# Mutating an antibody against an ABM domain protein

The antibody Fv studied here covered a mixed surface on an ABM domain-containing protein from Methanosarcinaceae: a helical patch of acidic and hydrophobic residues, neighbouring strands bearing isoleucines, and both ends of the chain. The structures and binding changes described were computed from predicted interfaces, not measured.

Target sequence: MTIRVVAKNQVKPEKVQEFMGLCKNLVEETLKEEGCIEYGVYQELENPEALTMLEEWKDESSLDEHLKSNHFREIFPLLSECLEKETEISICRKKL

Starting antibody: VH: QVQLVQSGAEVKKPGASVKVSCKASGYLILYRAIHWVRQAPGQGLEYMGWIVLKDGKTNYAQKFQGRVTMTRDTSISTVYMEVRRLRSDDTAVYYCATGLSPIHVWGQGTLVTVSS VL: DIVMTQSPSSLSASVGDRVTITCRASQNVIDFLHWYQHEPGKAPKLLIYAASNLQGGVTSRFSGSGSGTDFTLTISTLQPEDFATYYCLQDWDDPYTFGGGTKVDIK

Modelled complex:
């Protein structure tokens, strides 16, 4: 049973490119983690400031290791500075 | 590392209420459900329900609806479980627990004794 | 509510015995069935999650099998520290429900 994370970000319009650059680095390092099944950034087609992280992890332990990682701890605060509002996070278990 | 720390043992008379606290720590703990489970002497584990720390959404097992209220204080990362109109058969150790599936991080337990 | 029927309710066994405990769900829970060990005075301890996965730090003497409605916990070679009460839990649907428990006593 895997863990799905959906993290919806509303980015300040002038910060979208900075946010995407930081995300590129975060995605590259995160995909190297053994427990990472999926990790990507998705932009809404008609709302380019709305950027969502879609993640999938082997288990809760794998997600916990990600949250402790250097690349997450170093990049996440910088991403947060780009936001209009606090990220909306859903943590889901896969049932079907 | 997720940790749960509960308030101390309580002794109550029938008809009174008890409120047990569970302080949670850990990354993203606000988005997790905190579950409550009890065990009366000589009985099995009994699931009571859950509360999400961030928004206070609750779900109660049917047996406990109407007598149990769960609340939270996000500023101190603490949930509370209150049992009203206590009866002697509410004497139990009460546990808070969490985990994404299954629950696997447990508080130390809180003994509530209801005696006349 | 999903009813979890656990068998036996108690058993007596000797160190070295193979012990088998069963749990039956009143509905299909797929593999959302988990096994815990509980000793008086301690919090419950997760042994097996999702029917058959050994929790980290748990001895490989414990194993789980089954899916759907019928599940089994096996202790291959009983040790002194294994005398405890064992519970299954389903978390497929709210409210979560425990089995009635199986107390494993020294013979």
């Amino acid at each position: 049973m895997t863990i799905r994370v959906v993290a919806k970000n509303q980015v300040k319009p002038e910060k979208v490119q900075e946010f995407m650059g930081l995300c590129k680095n975060l995605v590259e390092e995160t995909l190297k983690e053994e427990g990472c099944i999926e990790y990507g950034v998705y932009q809404e087609l008609e709302n380019p400031e709305a950027l969502t992280m879609l993640e999938e992890w082997k288990d809760e332990s794998s997600l916990d290791e990600h949250l402790k990682s250097n690349h997450f701890r170093e990049i996440f605060p910088l991403l947060s500075e780009c936001l209009e509002k606090e990220t909306e996070i859903s943590i889901c278990r896969k049932k079907l | 590392q997720v940790q749960l720390v509960q308030s101390g043992a309580e002794v109550k008379k029938p008809g009174a209420s008890v409120k047990v606290s569970c302080k949670a720590s850990g990354y993203l703990i606000l988005y997790r459900a905190i579950h409550w489970v009890r065990q009366a002497p000589g009985q099995g584990l009994e699931y009571m329900g859950w509360i999400v720390l961030k928004d206070g959404k609750t779900n109660y097992a049917q047996k406990f609806q109407g007598r149990v209220t769960m609340t939270r204080d996000t500023s101190i990362s603490t949930v509370y479980m209150e049992v009203r109109r206590l009866r002697s058969d509410d004497t139990a150790v009460y546990y808070c627990a969490t985990g994404l599936s299954p629950i696997h991080v447990w508080g130390q337990g809180t003994l509530v004794t209801v005696s006349s | 509510d999903i009813v979890m029927t656990q068998s036996p309710s108690s058993l007596s066994a000797s160190v070295g015995d193979r012990v088998t405990i069963t749990c039956r769900a009143s509905q299909n829970v797929i593999d959302f069935l988990h096994w815990y060990q509980h000793e008086p005075g301690k919090a419950p301890k997760l042994l097996i999650y999702a029917a058959s996965n050994l929790q980290g730090g748990v001895t490989s003497r414990f194993s789980g099998s089954g899916s759907g409605t019928d599940f089994t916990l096996t202790i291959s070679t009983l040790q002194p520290e294994d005398f405890a009460t064992y519970y299954c839990l389903q978390d497929w649907d709210d409210p979560y429900t425990f089995g009635g428990g199986t107390k494993v006593d020294i013979k």

Numbering runs sequentially along each chain. Initially, heavy-chain Tyr27, Leu28, Tyr31 and Leu100 covered the target's Ile3, Leu67, Phe72, Ile89 and Ile91. Heavy-chain Arg32 paired with target Glu60 and Asp64, while light-chain Phe32, Asp91 and Trp92 met the target's termini. Each variant was made from the running best and compared with it.

## Variant 1

Heavy-chain arginine 32 to tyrosine, lysine 57 to alanine and serine 101 to glutamate, with light-chain aspartate 31 to glutamate, were together predicted to be neutral. Tyr32 replaced salt bridges to target Glu60 and Asp64 with a hydrogen bond to Glu60. Glu101 still touched target Met1 but lacked serine's hydrogen bond to Arg93. The other positions made no lasting contact. The starting design remained the running best.

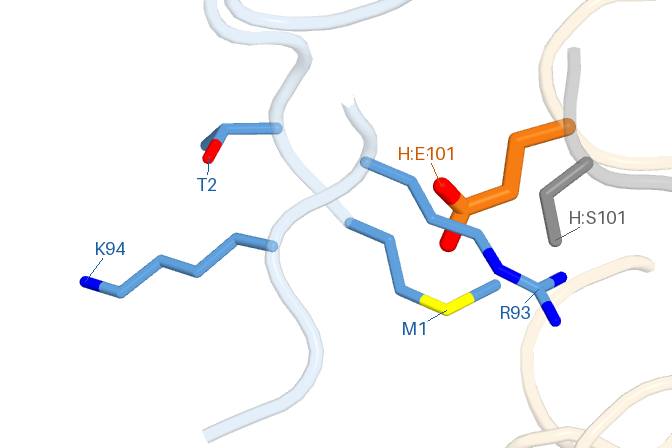
Heavy-chain serine 101 to glutamate near target Met1, Arg93 and Lys94, with the old side chain gray, the new one orange and the target blue. In every panel, a dashed line is a polar contact in that particular model; only those that persist from model to model count as bonds in the text.

## Variant 2

Heavy-chain arginine 32 to asparagine and light-chain tyrosine 96 to glutamate were predicted to weaken binding sharply, and were dropped. The complex could not be modelled reliably. Short, uncharged asparagine cannot reproduce arginine's salt bridges to target Glu60 and Asp64, but the loss of Tyr96, which had only grazed target Arg93, may also have mattered.

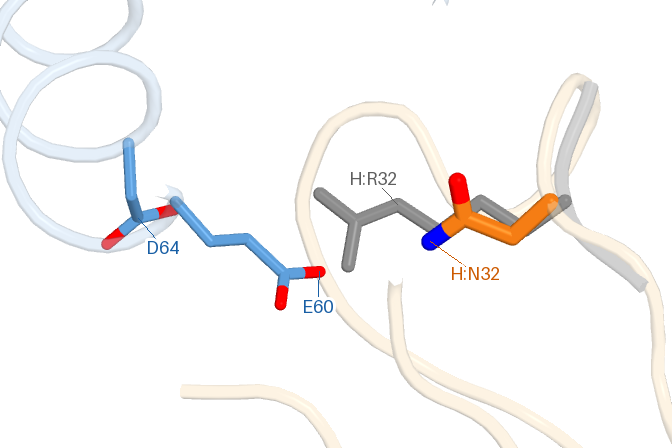
Heavy-chain arginine 32 to asparagine beside target Glu60 and Asp64.

## Variant 3

Light-chain phenylalanine 32 to tyrosine and tyrosine 96 to arginine were predicted to be deleterious, and neither was kept. Phe32 had rested against target Met1, Arg93 and Lys95; the variant's placement was uncertain. The added hydroxyl may have fitted poorly, or the new arginine may have repelled target Arg93.

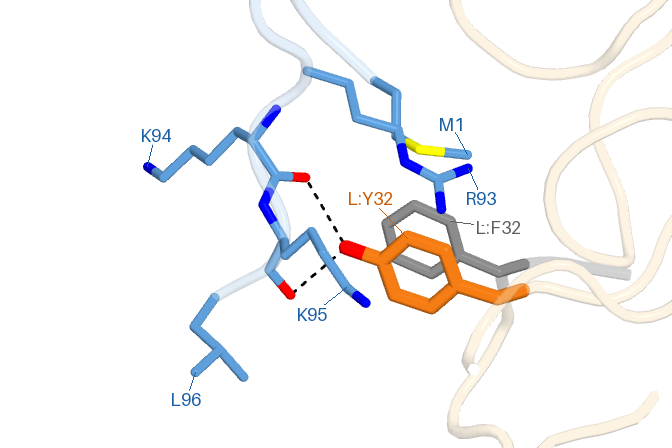
Light-chain phenylalanine 32 to tyrosine among target Met1, Arg93, Lys95 and Leu96.

## Variant 4

Light-chain phenylalanine 32 to glutamate, alone, was predicted to be strongly deleterious and was discarded. No dependable binding geometry emerged. An acid might seem suited to target Arg93 and Lys95, but both have long hydrocarbon stems. Together with Met1, these probably offered a surface better matched by a flat, nonpolar ring.

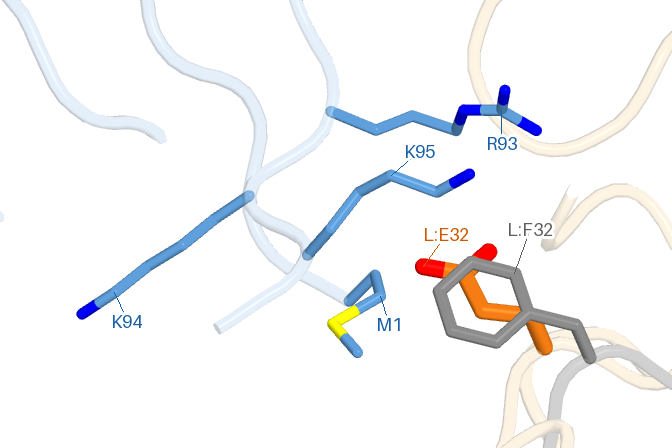
Light-chain phenylalanine 32 to glutamate near target Met1, Arg93 and Lys95.

## Variant 5

Heavy-chain histidine 104 to asparagine left predicted binding essentially unchanged. Histidine's packing against target Glu60 gave way to a hydrogen bond, while light-chain Trp92 lost touch with target Leu96. The gains and losses may have cancelled, and the starting design was retained.

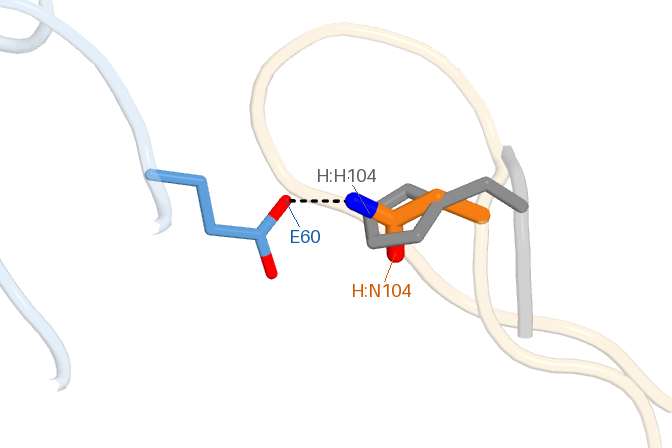
Heavy-chain histidine 104 to asparagine beside target Glu60.

## Variant 6

Heavy-chain leucine 28 to isoleucine, alanine 33 to histidine and serine 101 to aspartate, plus light-chain tryptophan 92 to phenylalanine, were predicted to weaken binding greatly. Leu28 had spanned target Leu67 and Ile91, Ser101 had bonded to Arg93, and Trp92 had lain against Lys95 and Leu96; Ala33 had no regular partner. Without a trustworthy model, no single mutation could be blamed, and all were dropped.

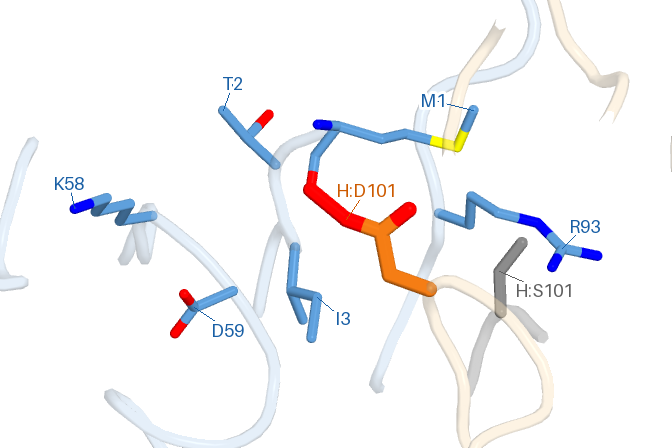
Heavy-chain serine 101 to aspartate near target Met1, Ile3, Asp59 and Arg93.

## Variant 7

For heavy-chain glycine 99 to phenylalanine with light-chain phenylalanine 32 to methionine, the prediction was much weaker binding. The pair gave no clear docking arrangement and was set aside. A ring may have crowded the spot where glycine skimmed target Glu60, while flexible methionine may have covered target Met1, Arg93 and Lys95 less well than phenylalanine.

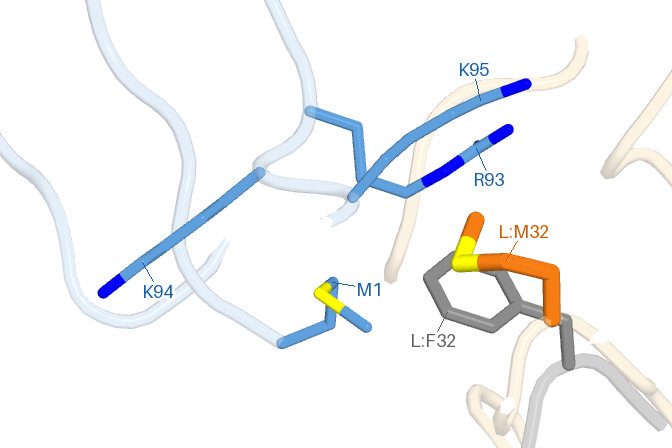
Light-chain phenylalanine 32 to methionine near target Met1, Arg93 and Lys95.

## Variant 8

Heavy-chain tyrosine 27 to phenylalanine, arginine 32 to tyrosine, lysine 57 to leucine and serine 101 to asparagine were predicted to strengthen binding, and became the running best. Phe27 kept target Leu67 and Phe72 and added Phe76, suggesting that a ring without a hydroxyl suited this hydrophobic patch. Tyr32 again traded salt bridges for a hydrogen bond to target Glu60.

Asn101 gave up serine's hydrogen bond to target Arg93, but packed against it and bonded to the Met1 backbone. Position 57 had no steady partner. Elsewhere, heavy-chain Tyr31 reached target Ile91, and light-chain Trp92 lost target Leu96. This variant alone could not apportion the credit.

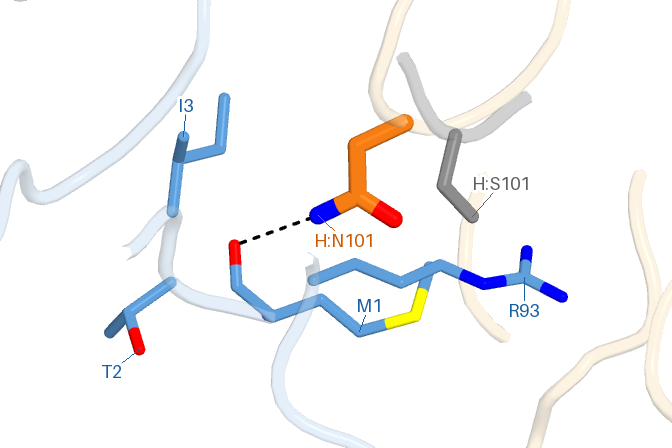
Heavy-chain serine 101 to asparagine near target Met1, Ile3 and Arg93.

## Variant 9

Heavy-chain phenylalanine 27 to aspartate and tyrosine 32 to threonine were predicted to be highly deleterious and were rejected. The new contacts could not be established. Aspartate would put a charge against the target's hydrophobic Leu67, Phe72 and Phe76, and threonine was probably too short to reach target Glu60 as tyrosine had.

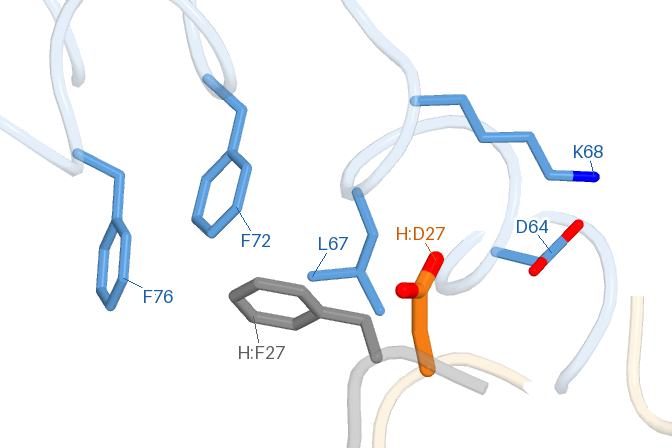
Heavy-chain phenylalanine 27 to aspartate near target Leu67, Phe72 and Phe76.

## Variant 10

Reverting heavy-chain tyrosine 32 to arginine was predicted to weaken binding, so tyrosine stayed. The salt bridges to target Glu60 and Asp64 returned, but heavy-chain Tyr31 lost target Ile91. This isolated mutation showed that tyrosine was favored in this background, perhaps because it supported neighbouring packing, whereas exposed salt bridges must compete with water.

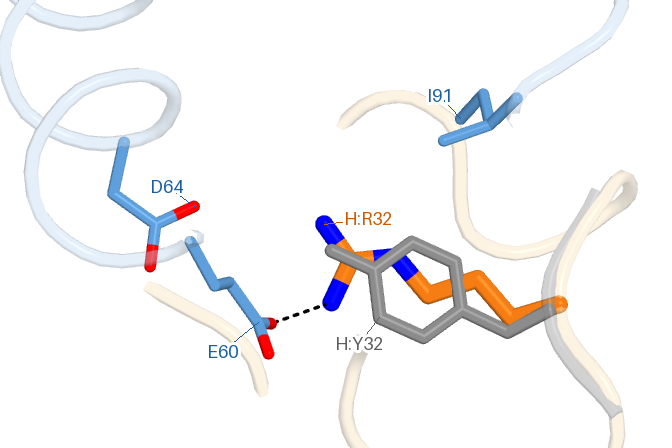
Heavy-chain tyrosine 32 to arginine near target Glu60, Asp64 and Ile91.

## Variant 11

Heavy-chain histidine 104 to asparagine with light-chain asparagine 53 to threonine was predicted to be beneficial, giving a new running best. Asn104 kept the hydrogen bond that histidine now made to target Glu60, without its packing. Position 53 had no consistent contact. Light-chain His34 gained target Met1, while heavy-chain Asn101 lost its bond to that residue's backbone. These contacts did not clearly explain the gain. Asn104 had been neutral in variant 5, so Thr53 or the altered background may have contributed.

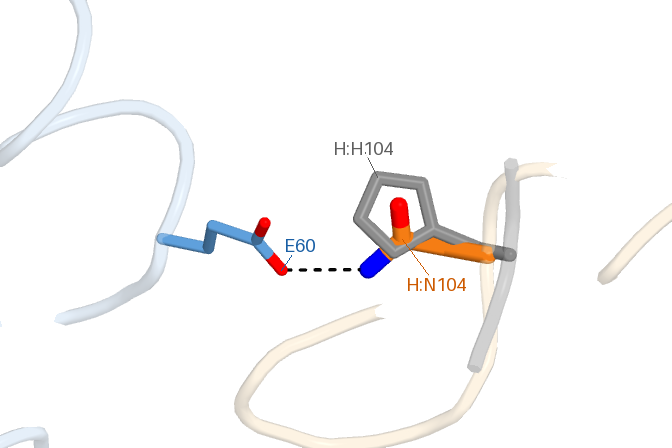
Heavy-chain histidine 104 to asparagine next to target Glu60.

## Variant 12

Heavy-chain tyrosine 32 to histidine and light-chain tyrosine 49 to histidine produced a large predicted loss of binding and were not kept. The shorter His32 lost the hydrogen bond to target Glu60, and His49 lost a marginal contact with target Asp59. Light-chain His34 also left target Met1. Heavy-chain Asn101 regained its bond to the Met1 backbone, which apparently did not compensate.

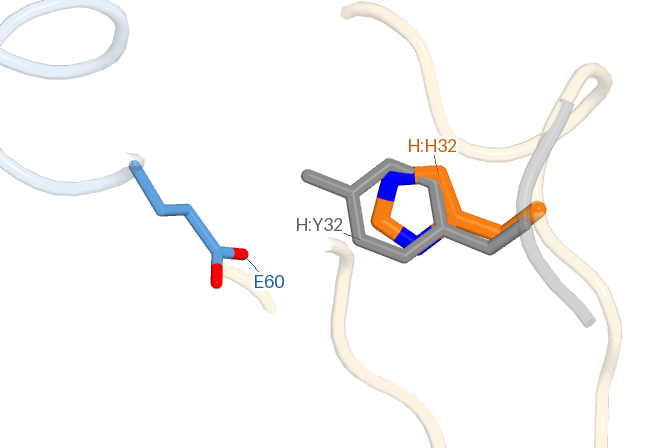
Heavy-chain tyrosine 32 to histidine beside target Glu60.

## Variant 13

Heavy-chain asparagine 104 to tyrosine, with light-chain aspartate 31 to glutamine, phenylalanine 32 to glycine and tyrosine 96 to lysine, was predicted to be severely deleterious. The set was dropped, its binding mode unresolved. Glycine removed the ring covering target Met1, Arg93 and Lys95, and lysine put positive charge near Arg93. Replacing Asn104, a partner of target Glu60, or Asp31, which brushed Met1, may have added to the cost.

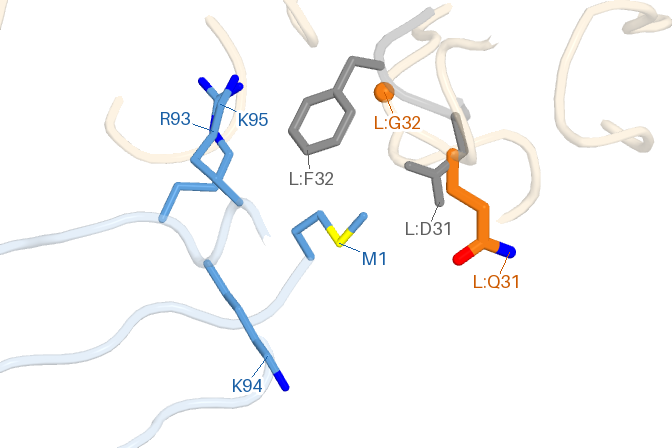
Light-chain phenylalanine 32 to glycine and aspartate 31 to glutamine near target Met1, Arg93 and Lys95.

## Variant 14

Light-chain alanine 50 to isoleucine and aspartate 91 to serine were predicted to weaken binding substantially, leaving the running best in place. The antibody's position became uncertain. Serine could not preserve the salt bridge to target Arg93, and isoleucine may have been too bulky where alanine had fitted against target Met1.

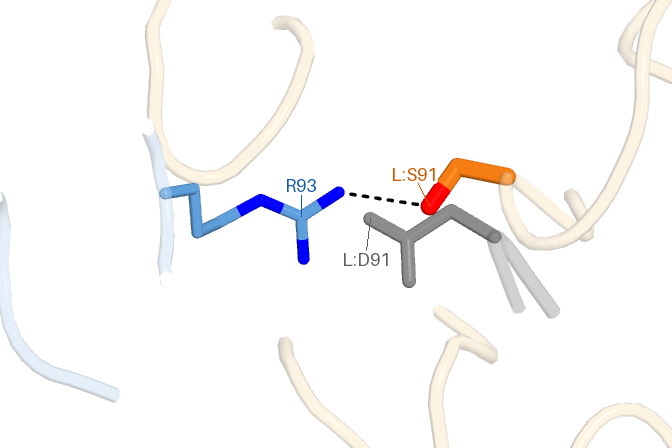
Light-chain aspartate 91 to serine beside target Arg93.

## Variant 15

Heavy-chain proline 102 to alanine was predicted to strengthen binding and was carried forward. Both residues only brushed target Glu60, but neighbouring Asn101 gained hydrogen bonds to the backbones of target Met1 and Glu60, and packed against Ile3. Its packing with target Arg93 disappeared, as did that of light-chain His34 with Met1. Removing proline's backbone constraint probably let the CDR-H3 loop settle more favorably.

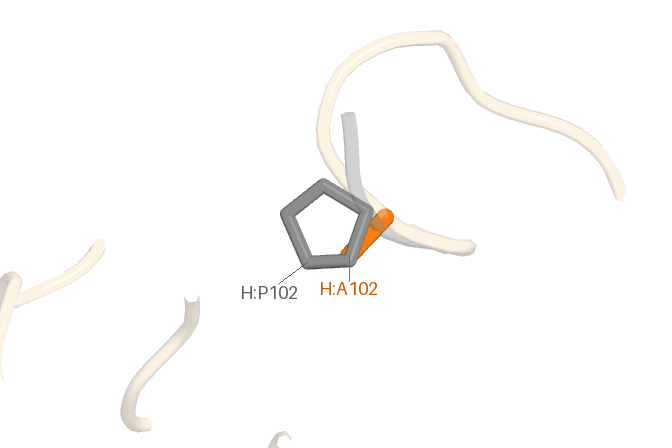
Heavy-chain proline 102 to alanine, with no target residue close enough to be drawn.

## Variant 16

Light-chain tryptophan 92 to glutamine was predicted to be neutral and was not adopted. The backbone hydrogen bond to target Lys95 survived, while a side-chain hydrogen bond to Lys95 replaced packing against Lys95 and Leu96. Polar and aromatic contacts seemed roughly interchangeable here.

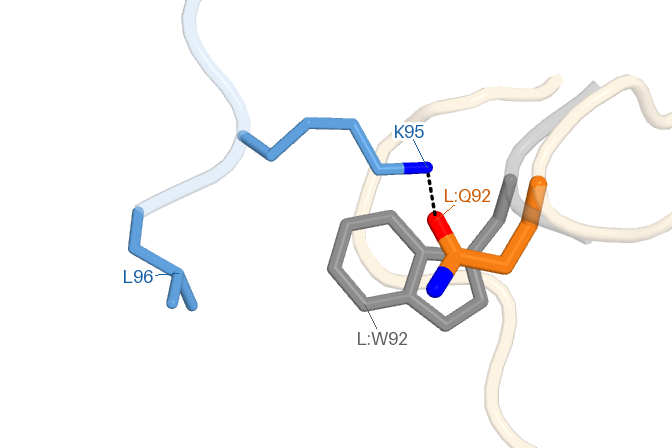
Light-chain tryptophan 92 to glutamine beside target Lys95 and Leu96.

## Variant 17

Light-chain phenylalanine 32 to threonine and tyrosine 49 to glycine were predicted to be deleterious and were discarded. Thr32 lost the ring's contacts with target Met1, Arg93 and Lys95, a plausible cause. Position 49 went from skimming target Asp59 to skimming Met1, and heavy-chain Asn101 lost its bond to the target's Glu60 backbone.

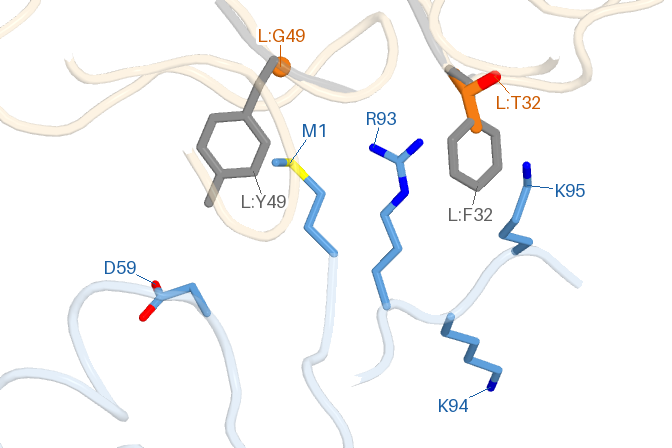
Light-chain phenylalanine 32 to threonine and tyrosine 49 to glycine near target Met1, Asp59, Arg93 and Lys95.

## The resulting design

Variant 15 was the best overall, predicted to bind far more strongly than the start, with moderate confidence in its interface. It carried heavy-chain Phe27, Tyr32, Leu57, Asn101, Ala102 and Asn104, and light-chain Thr53.

Final antibody: VH: QVQLVQSGAEVKKPGASVKVSCKASGFLILYYAIHWVRQAPGQGLEYMGWIVLKDGLTNYAQKFQGRVTMTRDTSISTVYMEVRRLRSDDTAVYYCATGLNAINVWGQGTLVTVSS VL: DIVMTQSPSSLSASVGDRVTITCRASQNVIDFLHWYQHEPGKAPKLLIYAASTLQGGVTSRFSGSGSGTDFTLTISTLQPEDFATYYCLQDWDDPYTFGGGTKVDIK

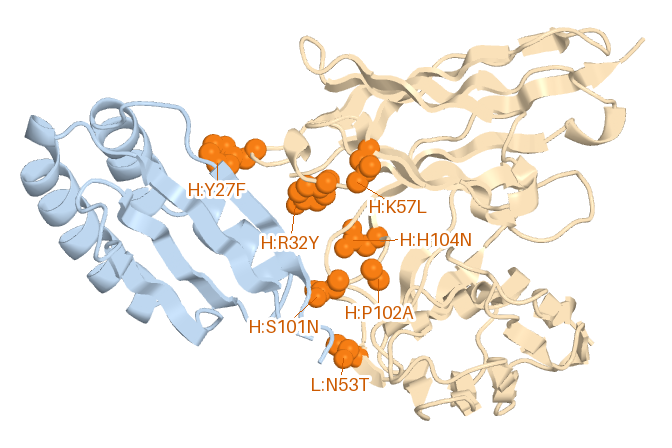
The final complex, with the target pale blue, the antibody pale orange and side chains differing from the start shown as orange spheres.

## What this target wants from a binder

The predictions favored hydrophobic coverage by heavy-chain Phe27, Leu28, Tyr31 and Leu100 over the target's Leu67, Phe72, Phe76 and strand isoleucines. Around target Glu60 and Met1, they favored uncharged hydrogen-bonding residues, as in heavy-chain Asn101 and Asn104, with alanine instead of proline at 102. Tyrosine was preferred to arginine at heavy-chain 32, although its bond to Glu60 was not among the final model's steady contacts.

At the target's termini, the favored designs kept light-chain Phe32 against Met1, Arg93 and Lys95, and Asp91 paired with Arg93. Light-chain 92 accepted tryptophan or glutamine, both preserving a backbone bond to target Lys95.

The predictions argued against replacing light-chain Phe32, most directly with glutamate. Short residues at heavy-chain 32, an acid at heavy-chain 27, charges at light-chain 96 and loss of light-chain Asp91 also accompanied weaker predicted binding, though always alongside other mutations.